The starting design is an 80-residue minibinder with three helices, set against the MTTase N-terminal domain of tRNA-2-methylthio-N(6)-dimethylallyladenosine synthase from Deinococcus geothermalis. All structures and binding outcomes here come from a predictive model, not from experiment.

Target: MRAHLITYGCQMNEYDTHLVESQLVSFGADIVSSVDEADFVLINTCAVRGKPVDKVRSLLGDLRKQKAQRPLVVGMMGCLAQLEEGQQIARKFEVDVLLGPGSLLDIGKALETNER

Starting binder: MSPADRRAFAKIRGALVVVLIILQNARGGQRFSLRVFAIMDMWRRESRRLARASGDPRVQRLYRAFLRAYREARRRILEQ

The two are predicted to dock like this:
Amino acid sequence: MRAHLITYGCQMNEYDTHLVESQLVSFGADIVSSVDEADFVLINTCAVRGKPVDKVRSLLGDLRKQKAQRPLVVGMMGCLAQLEEGQQIARKFEVDVLLGPGSLLDIGKALETNER
Amino acid sequence: MSPADRRAFAKIRGALVVVLIILQNARGGQRFSLRVFAIMDMWRRESRRLARASGDPRVQRLYRAFLRAYREARRRILEQ
Repeated sequence: MRAHLITYGCQMNEYDTHLVESQLVSFGADIVSSVDEADFVLINTCAVRGKPVDKVRSLLGDLRKQKAQRPLVVGMMGCLAQLEEGQQIARKFEVDVLLGPGSLLDIGKALETNER
Repeated sequence: MSPADRRAFAKIRGALVVVLIILQNARGGQRFSLRVFAIMDMWRRESRRLARASGDPRVQRLYRAFLRAYREARRRILEQ
């Protein structure tokens, strides 16, 4: 799995992105520096209005086009992914997965069980 | 494990992680387009190749775990 993580918002979102990157690497992912190199793109955002949401919509539109052209999984995380407005955006743009708080902890537990 | 077996294990584990994320979301009611099968099948083919090239029982067990998760994720997506 080649993952690219994109952050919109504040410094705390950047910190959360680095934590998620570390978790994915611990699970065996390669972190890549561009969308074009990735088979999994994860977007971290908390913005519900204004320019940051417009940037997220623009990116999601581009990713939706790329999903039609090549194998690609698109995910969202962060506060927006937990809100009804963000979930409506995710449905509109065909986002494949939402990562909530604790999602990767549950995945880590499942990995331990399957590696036994 | 040999260095090659460690690399195979890590790659199959990474593929399993994303399939488990997909499965978690499918169990939560997420609806997927059928295009998701292209990426899942790419990971399945690569994981099979790595498992066939390895004699390590840990790689084999992980590949079987990946297949179980893959099949369950595929089943849930087709039934949505």

Binder helix 1 lays nonpolar side chains against target F27, V97, I107 and L111. The following loop meets target V95 to V97, helix 2 reaches target D39, P71, V73 and E94, and helix 3 touches target N114.

Each trial edits the template, the best design so far, and is compared with it. Residues belong to the binder unless marked as the target's.

## Trial 1

G14 in helix 1 grazes target M1, F27 and G28, while I39 in helix 2 rests on target D39, P71 and V73. What does G14N/I39R do?

Prediction: Binding is reduced, and the starting design remains the template. The model cannot place this variant reliably. Both sites may resist larger polar side chains, but the effects cannot be separated.

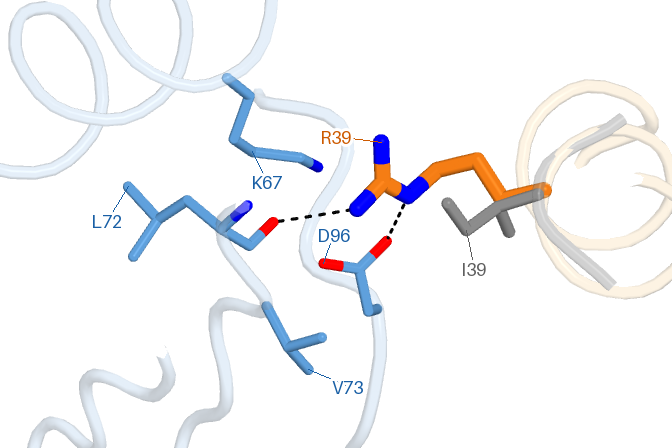
I39R near target K67, L72, V73 and D96, with the old binder overlaid on the new pose (old side chain gray, new orange, target blue). Throughout, dashed lines are the polar contacts of just the one model drawn; some don't hold up in repeat predictions, and the text doesn't count them.

## Trial 2

In the loop, Q30 hydrogen-bonds to the backbone of target V95 and D96, and F32 lies against target D96 and V97. How does Q30R/F32I fare?

Prediction: Binding is improved, and this becomes the template. R30 keeps the backbone bonds and reaches target L98, while I32 only brushes target D96. Elsewhere, V18 gains target F40 and V36 gains target D96. The loop may settle better, though neither edit can be credited alone.

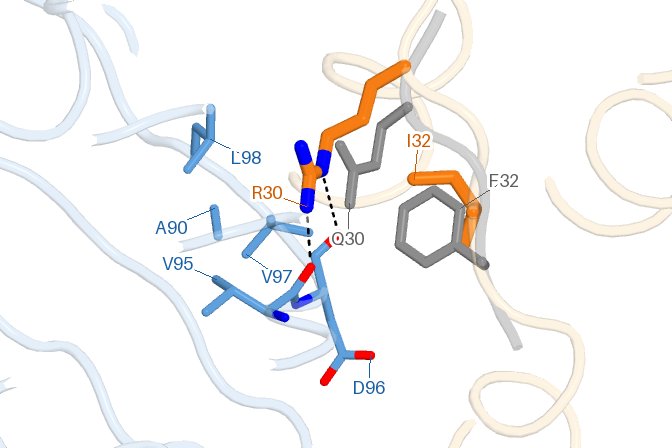
Q30R/F32I beside target A90 and V95 to L98.

## Trial 3

N25 in helix 1 touches target V97 and hydrogen-bonds to the backbone of target L98. What follows from N25K?

Prediction: Binding is greatly reduced, and no dependable pose emerges. A long, charged lysine probably fits poorly where a short, neutral amide meets the target's strand.

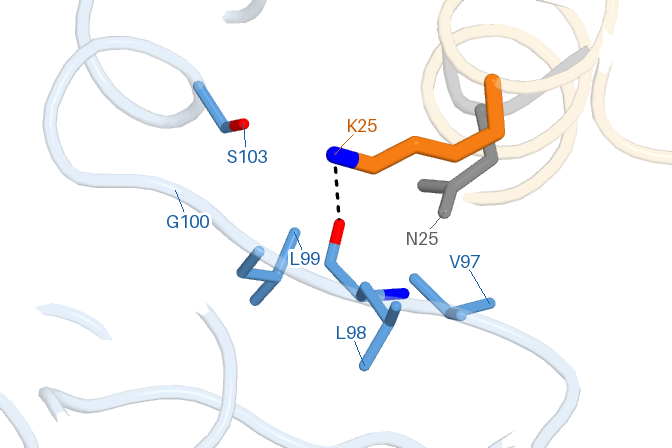
N25K with target V97, L98, L99 and S103.

## Trial 4

L20 in helix 1 sits on target I107 and L111, and W43 in helix 2 touches and hydrogen-bonds to target D39. What is the effect of L20R/W43N?

Prediction: The pair sharply reduces binding and leaves the placement uncertain. Putting charge on a nonpolar patch could be responsible, as could removing the broad indole ring.

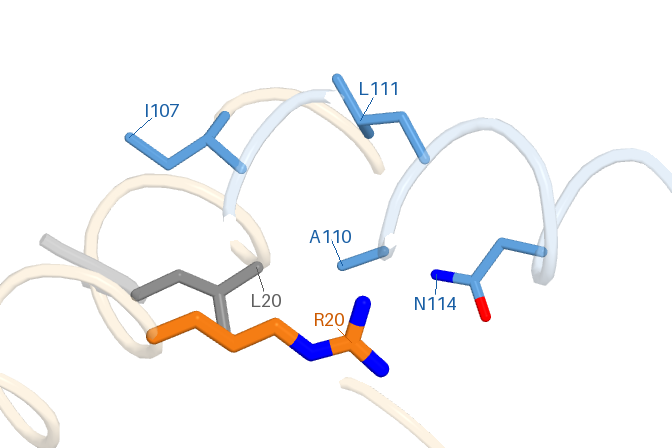
L20R facing target I107, A110, L111 and N114.

## Trial 5

V18 in helix 1 contacts target M1, F40 and V73, while R35 in helix 2 forms a salt bridge with target E94. How does V18I/R35F compare?

Prediction: Binding is greatly reduced, with no trustworthy pose to inspect. Phenylalanine cannot form a salt bridge and isoleucine may crowd its site, but this trial isolates neither edit.

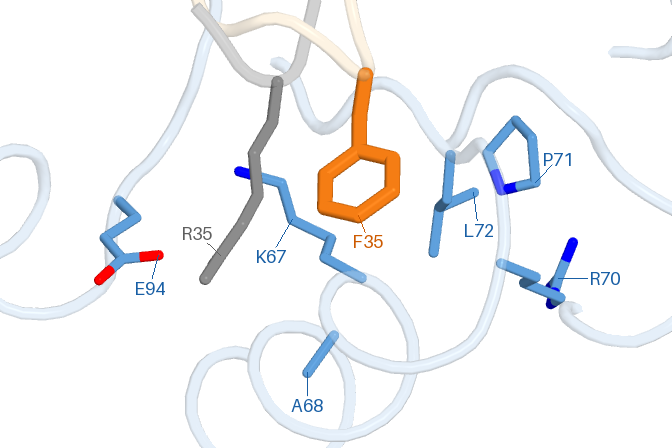
R35F among target K67, A68, P71 and E94.

## Trial 6

Loop residue S33 makes only glancing contact with target D96. What happens with S33K?

Prediction: Binding is strongly reduced. K33 merely skims target E94. Some packing is gained elsewhere, but Q24 loses its bond to the backbone of target S103, and W43 leaves target D39. Lysine may shift the whole binder without gaining a salt bridge in return.

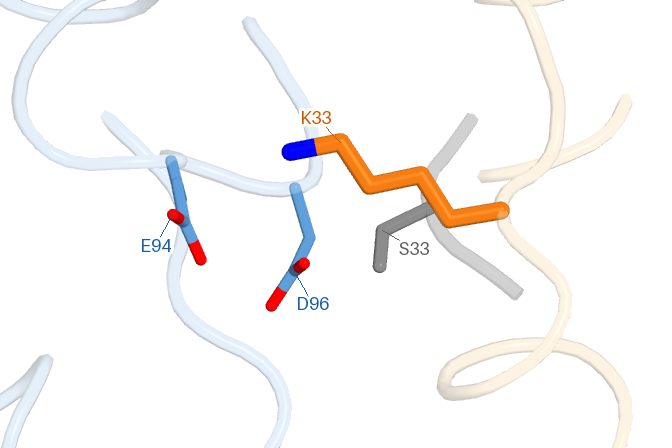
S33K near target E94 and D96.

## Trial 7

L20 covers target I107 and L111, while R30 bonds to the backbone of target V95 and D96 and leans on target L98. What does L20P/R30K bring?

Prediction: Binding is greatly reduced, and the model finds no convincing arrangement. Proline within helix 1 is a plausible cause, since it breaks helical hydrogen bonding, although R30K may contribute.

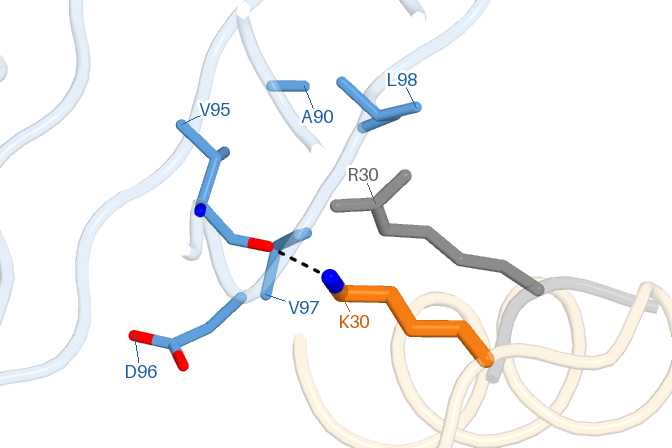
R30K alongside target A90 and V95 to L98.

## Trial 8

R35 pairs its positive charge with target E94. How does R35A turn out?

Prediction: This single edit reduces binding severely. A35 makes no lasting contact with the target, and Q24 and W43 also lose hydrogen bonds. Arginine's reach and charge likely help hold helix 2 in place.

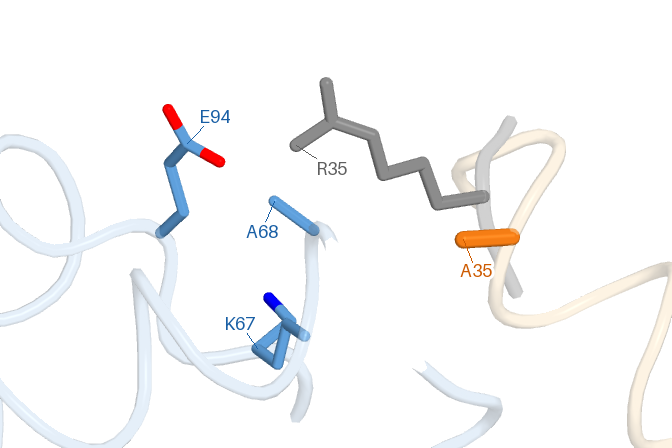
R35A with target K67, A68 and E94.

## Trial 9

V36 in helix 2 rests against target D96. What comes of V36N?

Prediction: Binding is essentially unchanged, so the template keeps valine. N36 adds a hydrogen bond to target D96, but W43 loses its bond to target D39 and V18 parts from target F40. Gains and losses appear to cancel.

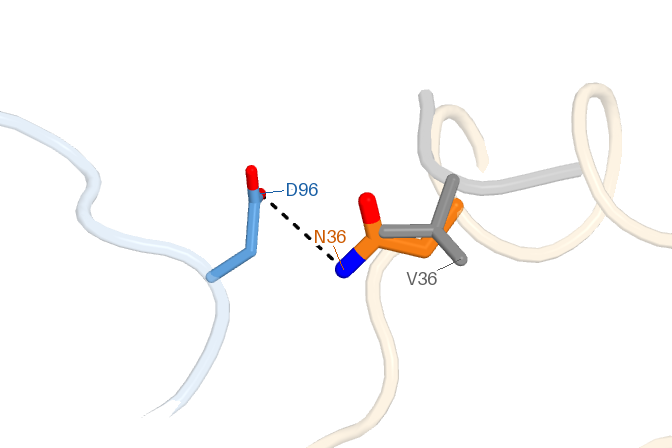
V36N next to target D96.

## Trial 10

N25 meets target V97 and bonds to the backbone of target L98. What does N25Q, a longer amide, do?

Prediction: Binding is greatly reduced. Q25 preserves the local contacts and even adds packing against target L98, yet the bonds from Q24 to the target S103 side chain and from W43 to target D39 disappear. The extra length may displace the surrounding interface.

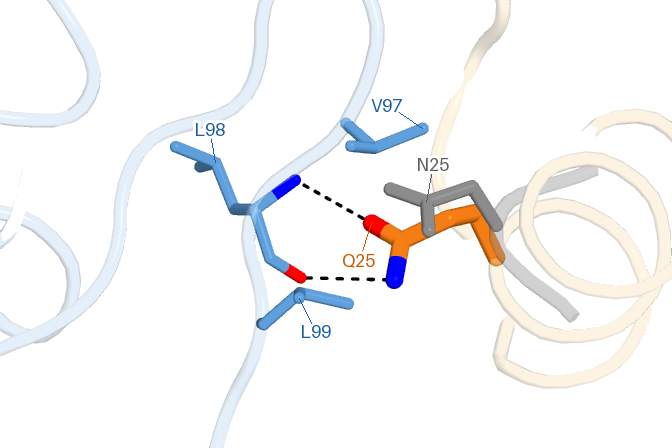
N25Q against target V97, L98 and L99.

## Trial 11

N25 engages the target strand at V97 and L98, and R35 bridges to target E94. How does N25R/R35G perform?

Prediction: Binding is heavily reduced, and the pose is unresolved. Both positions are sensitive in earlier single edits, so losing either the short amide or the salt bridge could account for it.

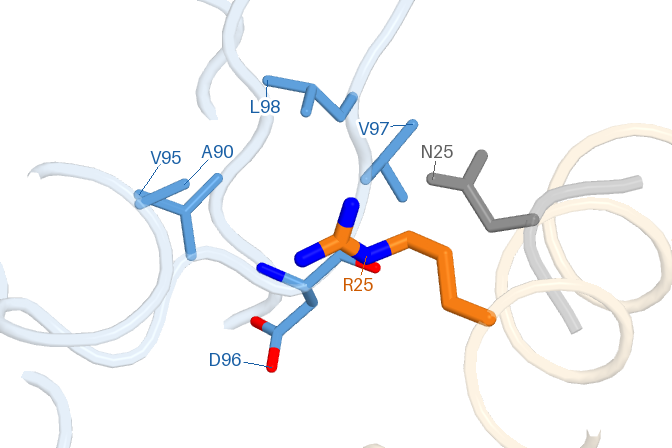
N25R near target A90 and V95 to L98.

## Trial 12

The small amide of N25 lies by target V97 and bonds to the backbone of target L98. What results from N25W?

Prediction: Binding is greatly reduced. W25 presses on target V97 and L98 without the backbone bond, and Q24 loses its bonds to target S103. Added nonpolar contact apparently cannot replace a close polar fit.

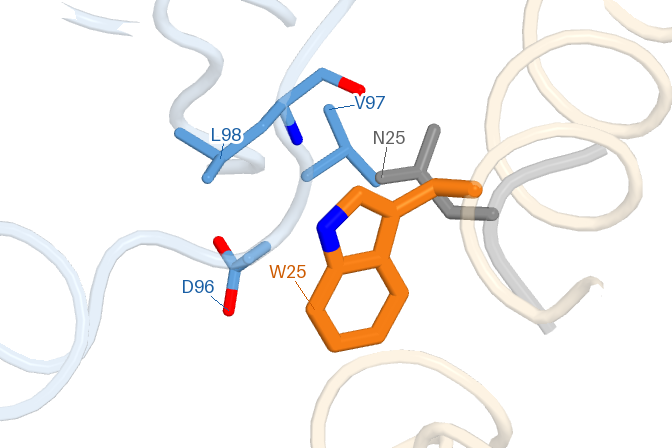
N25W beside target D96, V97 and L98.

## Trial 13

L20 spans I107 and L111 on a target helix. What is the result of L20V?

Prediction: Binding is reduced. V20 retains target I107 but not target L111, and Q24 no longer bonds to target S103. Valine is shorter and less suited to helices, which may alter how helix 1 sits.

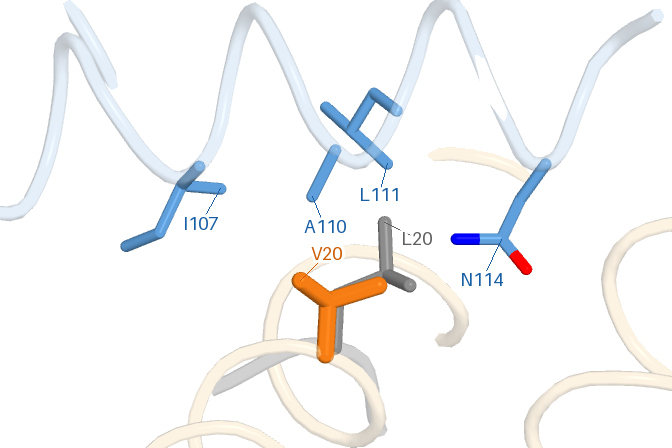
L20V opposite target I107, A110, L111 and N114.

## Trial 14

R30 hydrogen-bonds to the backbone of target V95 and D96 and touches target L98. How does R30P fare?

Prediction: Binding is about the same, and arginine stays. P30 gives up the hydrogen bonds but nestles against target D96 and L98, while contacts along helix 1 rearrange. Proline may compensate by stiffening the loop.

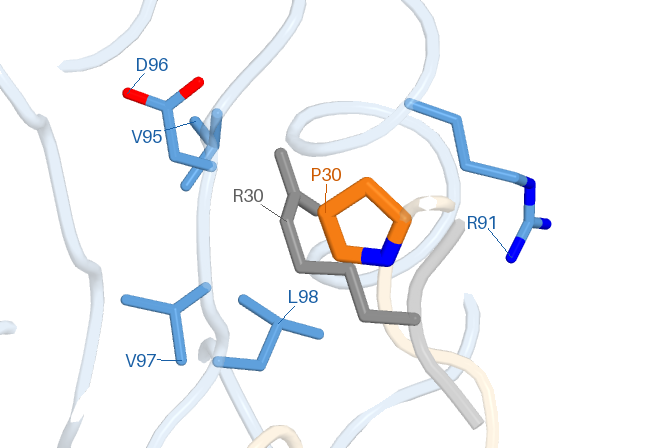
R30P near target R91 and V95 to L98, with the old binder overlaid on the new pose.

## Trial 15

I21 in helix 1 contacts target V97 and I107. What happens with I21L, an exchange of isomers?

Prediction: Binding is improved, and the edit joins Q30R/F32I in the template. L21 touches target L99, L104 and I107, suggesting that branching farther from the backbone suits this nonpolar patch. R35 also moves its salt bridge from target E94 to target D96.

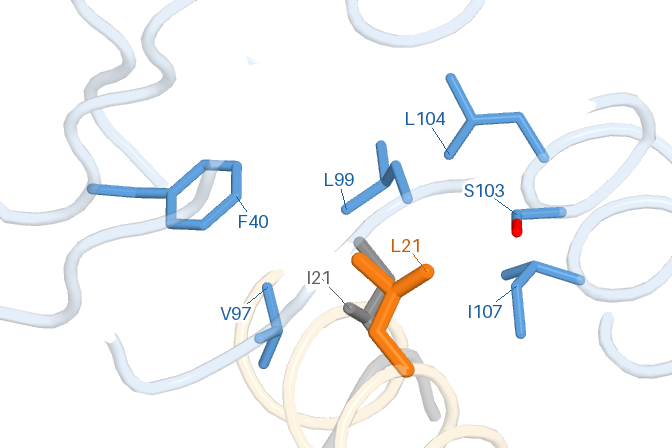
I21L among target F40, V97, L99, L104 and I107.

## Trial 16

A65 in helix 3 touches target N114. What does A65E change?

Prediction: Binding is effectively unchanged, so alanine remains. E65 adds a hydrogen bond to target N114, while V17 loses target L111. A bond at the interface's edge may gain little because water competes for both partners.

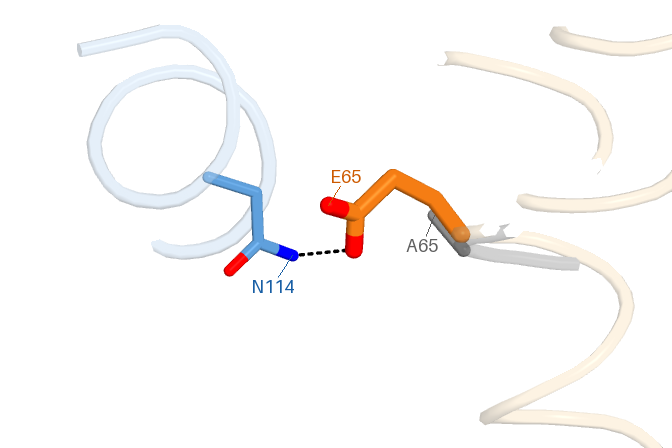
A65E beside target N114.

## Trial 17

R35 now forms a salt bridge with target D96, bonds to the backbone of target L72 and lies against the like-charged target K67. How does R35F do alone?

Prediction: Binding is greatly reduced, with no reliable placement. Any relief of charge repulsion seems outweighed by losing arginine's polar contacts. R35F could therefore explain trial 5, although the template differs.

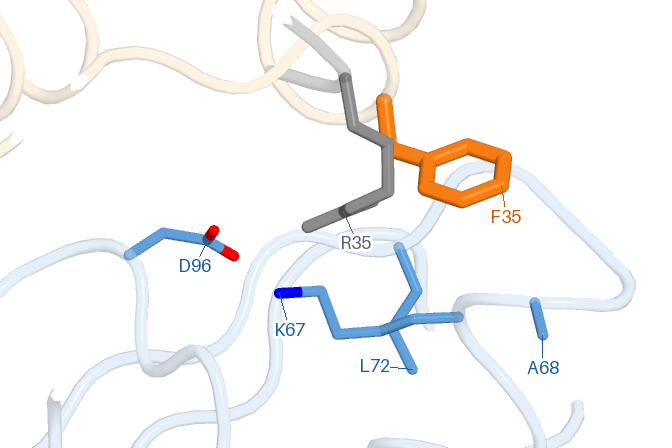
R35F with target K67, A68, L72 and D96.

## Trial 18

I39 in helix 2 lies on target P71 and V73. What follows from I39P?

Prediction: Binding is improved, and the edit is kept. P39 holds those contacts and adds target L72. R35 returns to target E94 and escapes the close charge repulsion with target K67, while V18 regains target F40. The compact ring, early in the helix where proline is better tolerated, may let helix 2 seat more closely.

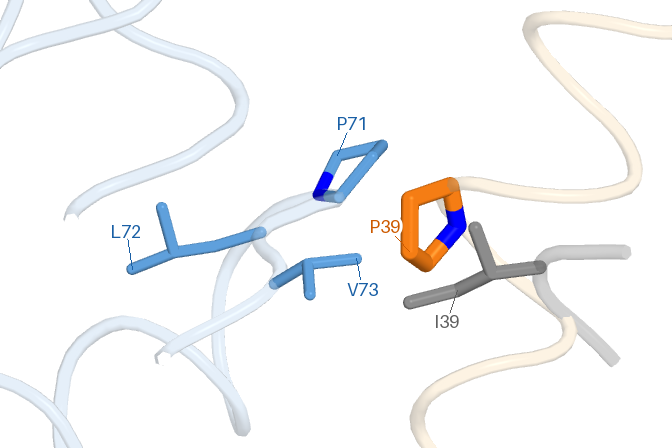
I39P against target P71, L72 and V73.

## What the target wants

The best design comes from trial 18 and carries I21L/Q30R/F32I/I39P. Its predicted binding is greatly improved over the start, and its interface is modelled with confidence.

Final binder: MSPADRRAFAKIRGALVVVLLILQNARGGRRISLRVFAPMDMWRRESRRLARASGDPRVQRLYRAFLRAYREARRRILEQ

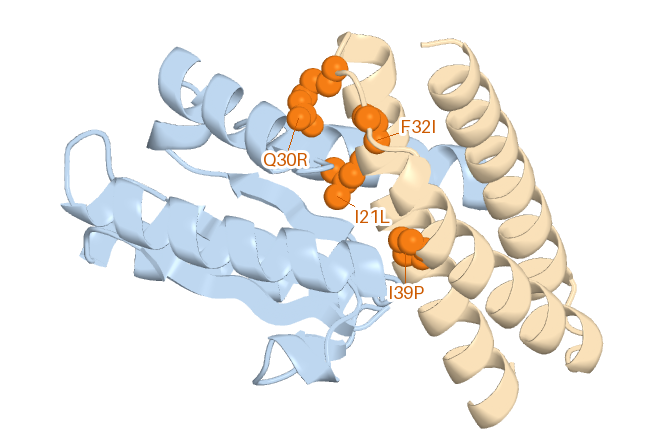
The final complex, with the target pale blue, the binder pale orange and side chains that differ from the start as orange spheres.

The predictions favor a nonpolar face on helix 1, with leucine at 21 against target V97, L99, L104 and I107, and leucine over valine at 20. Polar contacts flank this face: R13 pairs with target E115 and Q24 bonds to target S103, though neither is tested by an edit. At 25, they favor a short asparagine bonded to the backbone of target L98.

On helix 2, the model prefers arginine at 35, within reach of the target's acidic loop, and proline at 39 against target P71 to V73. W43 bonds to target D39, but its contribution is never isolated. In the binder's loop, R30 with I32 is favored as a pair, and proline also serves at 30. Extra hydrogen bonds from 36 or 65 bring no clear predicted gain.

The predictions argue against larger side chains at 25, lysine at 33 and removing the arginine at 35. Charge or proline at 20 also looks unfavorable, though that evidence comes only from paired edits.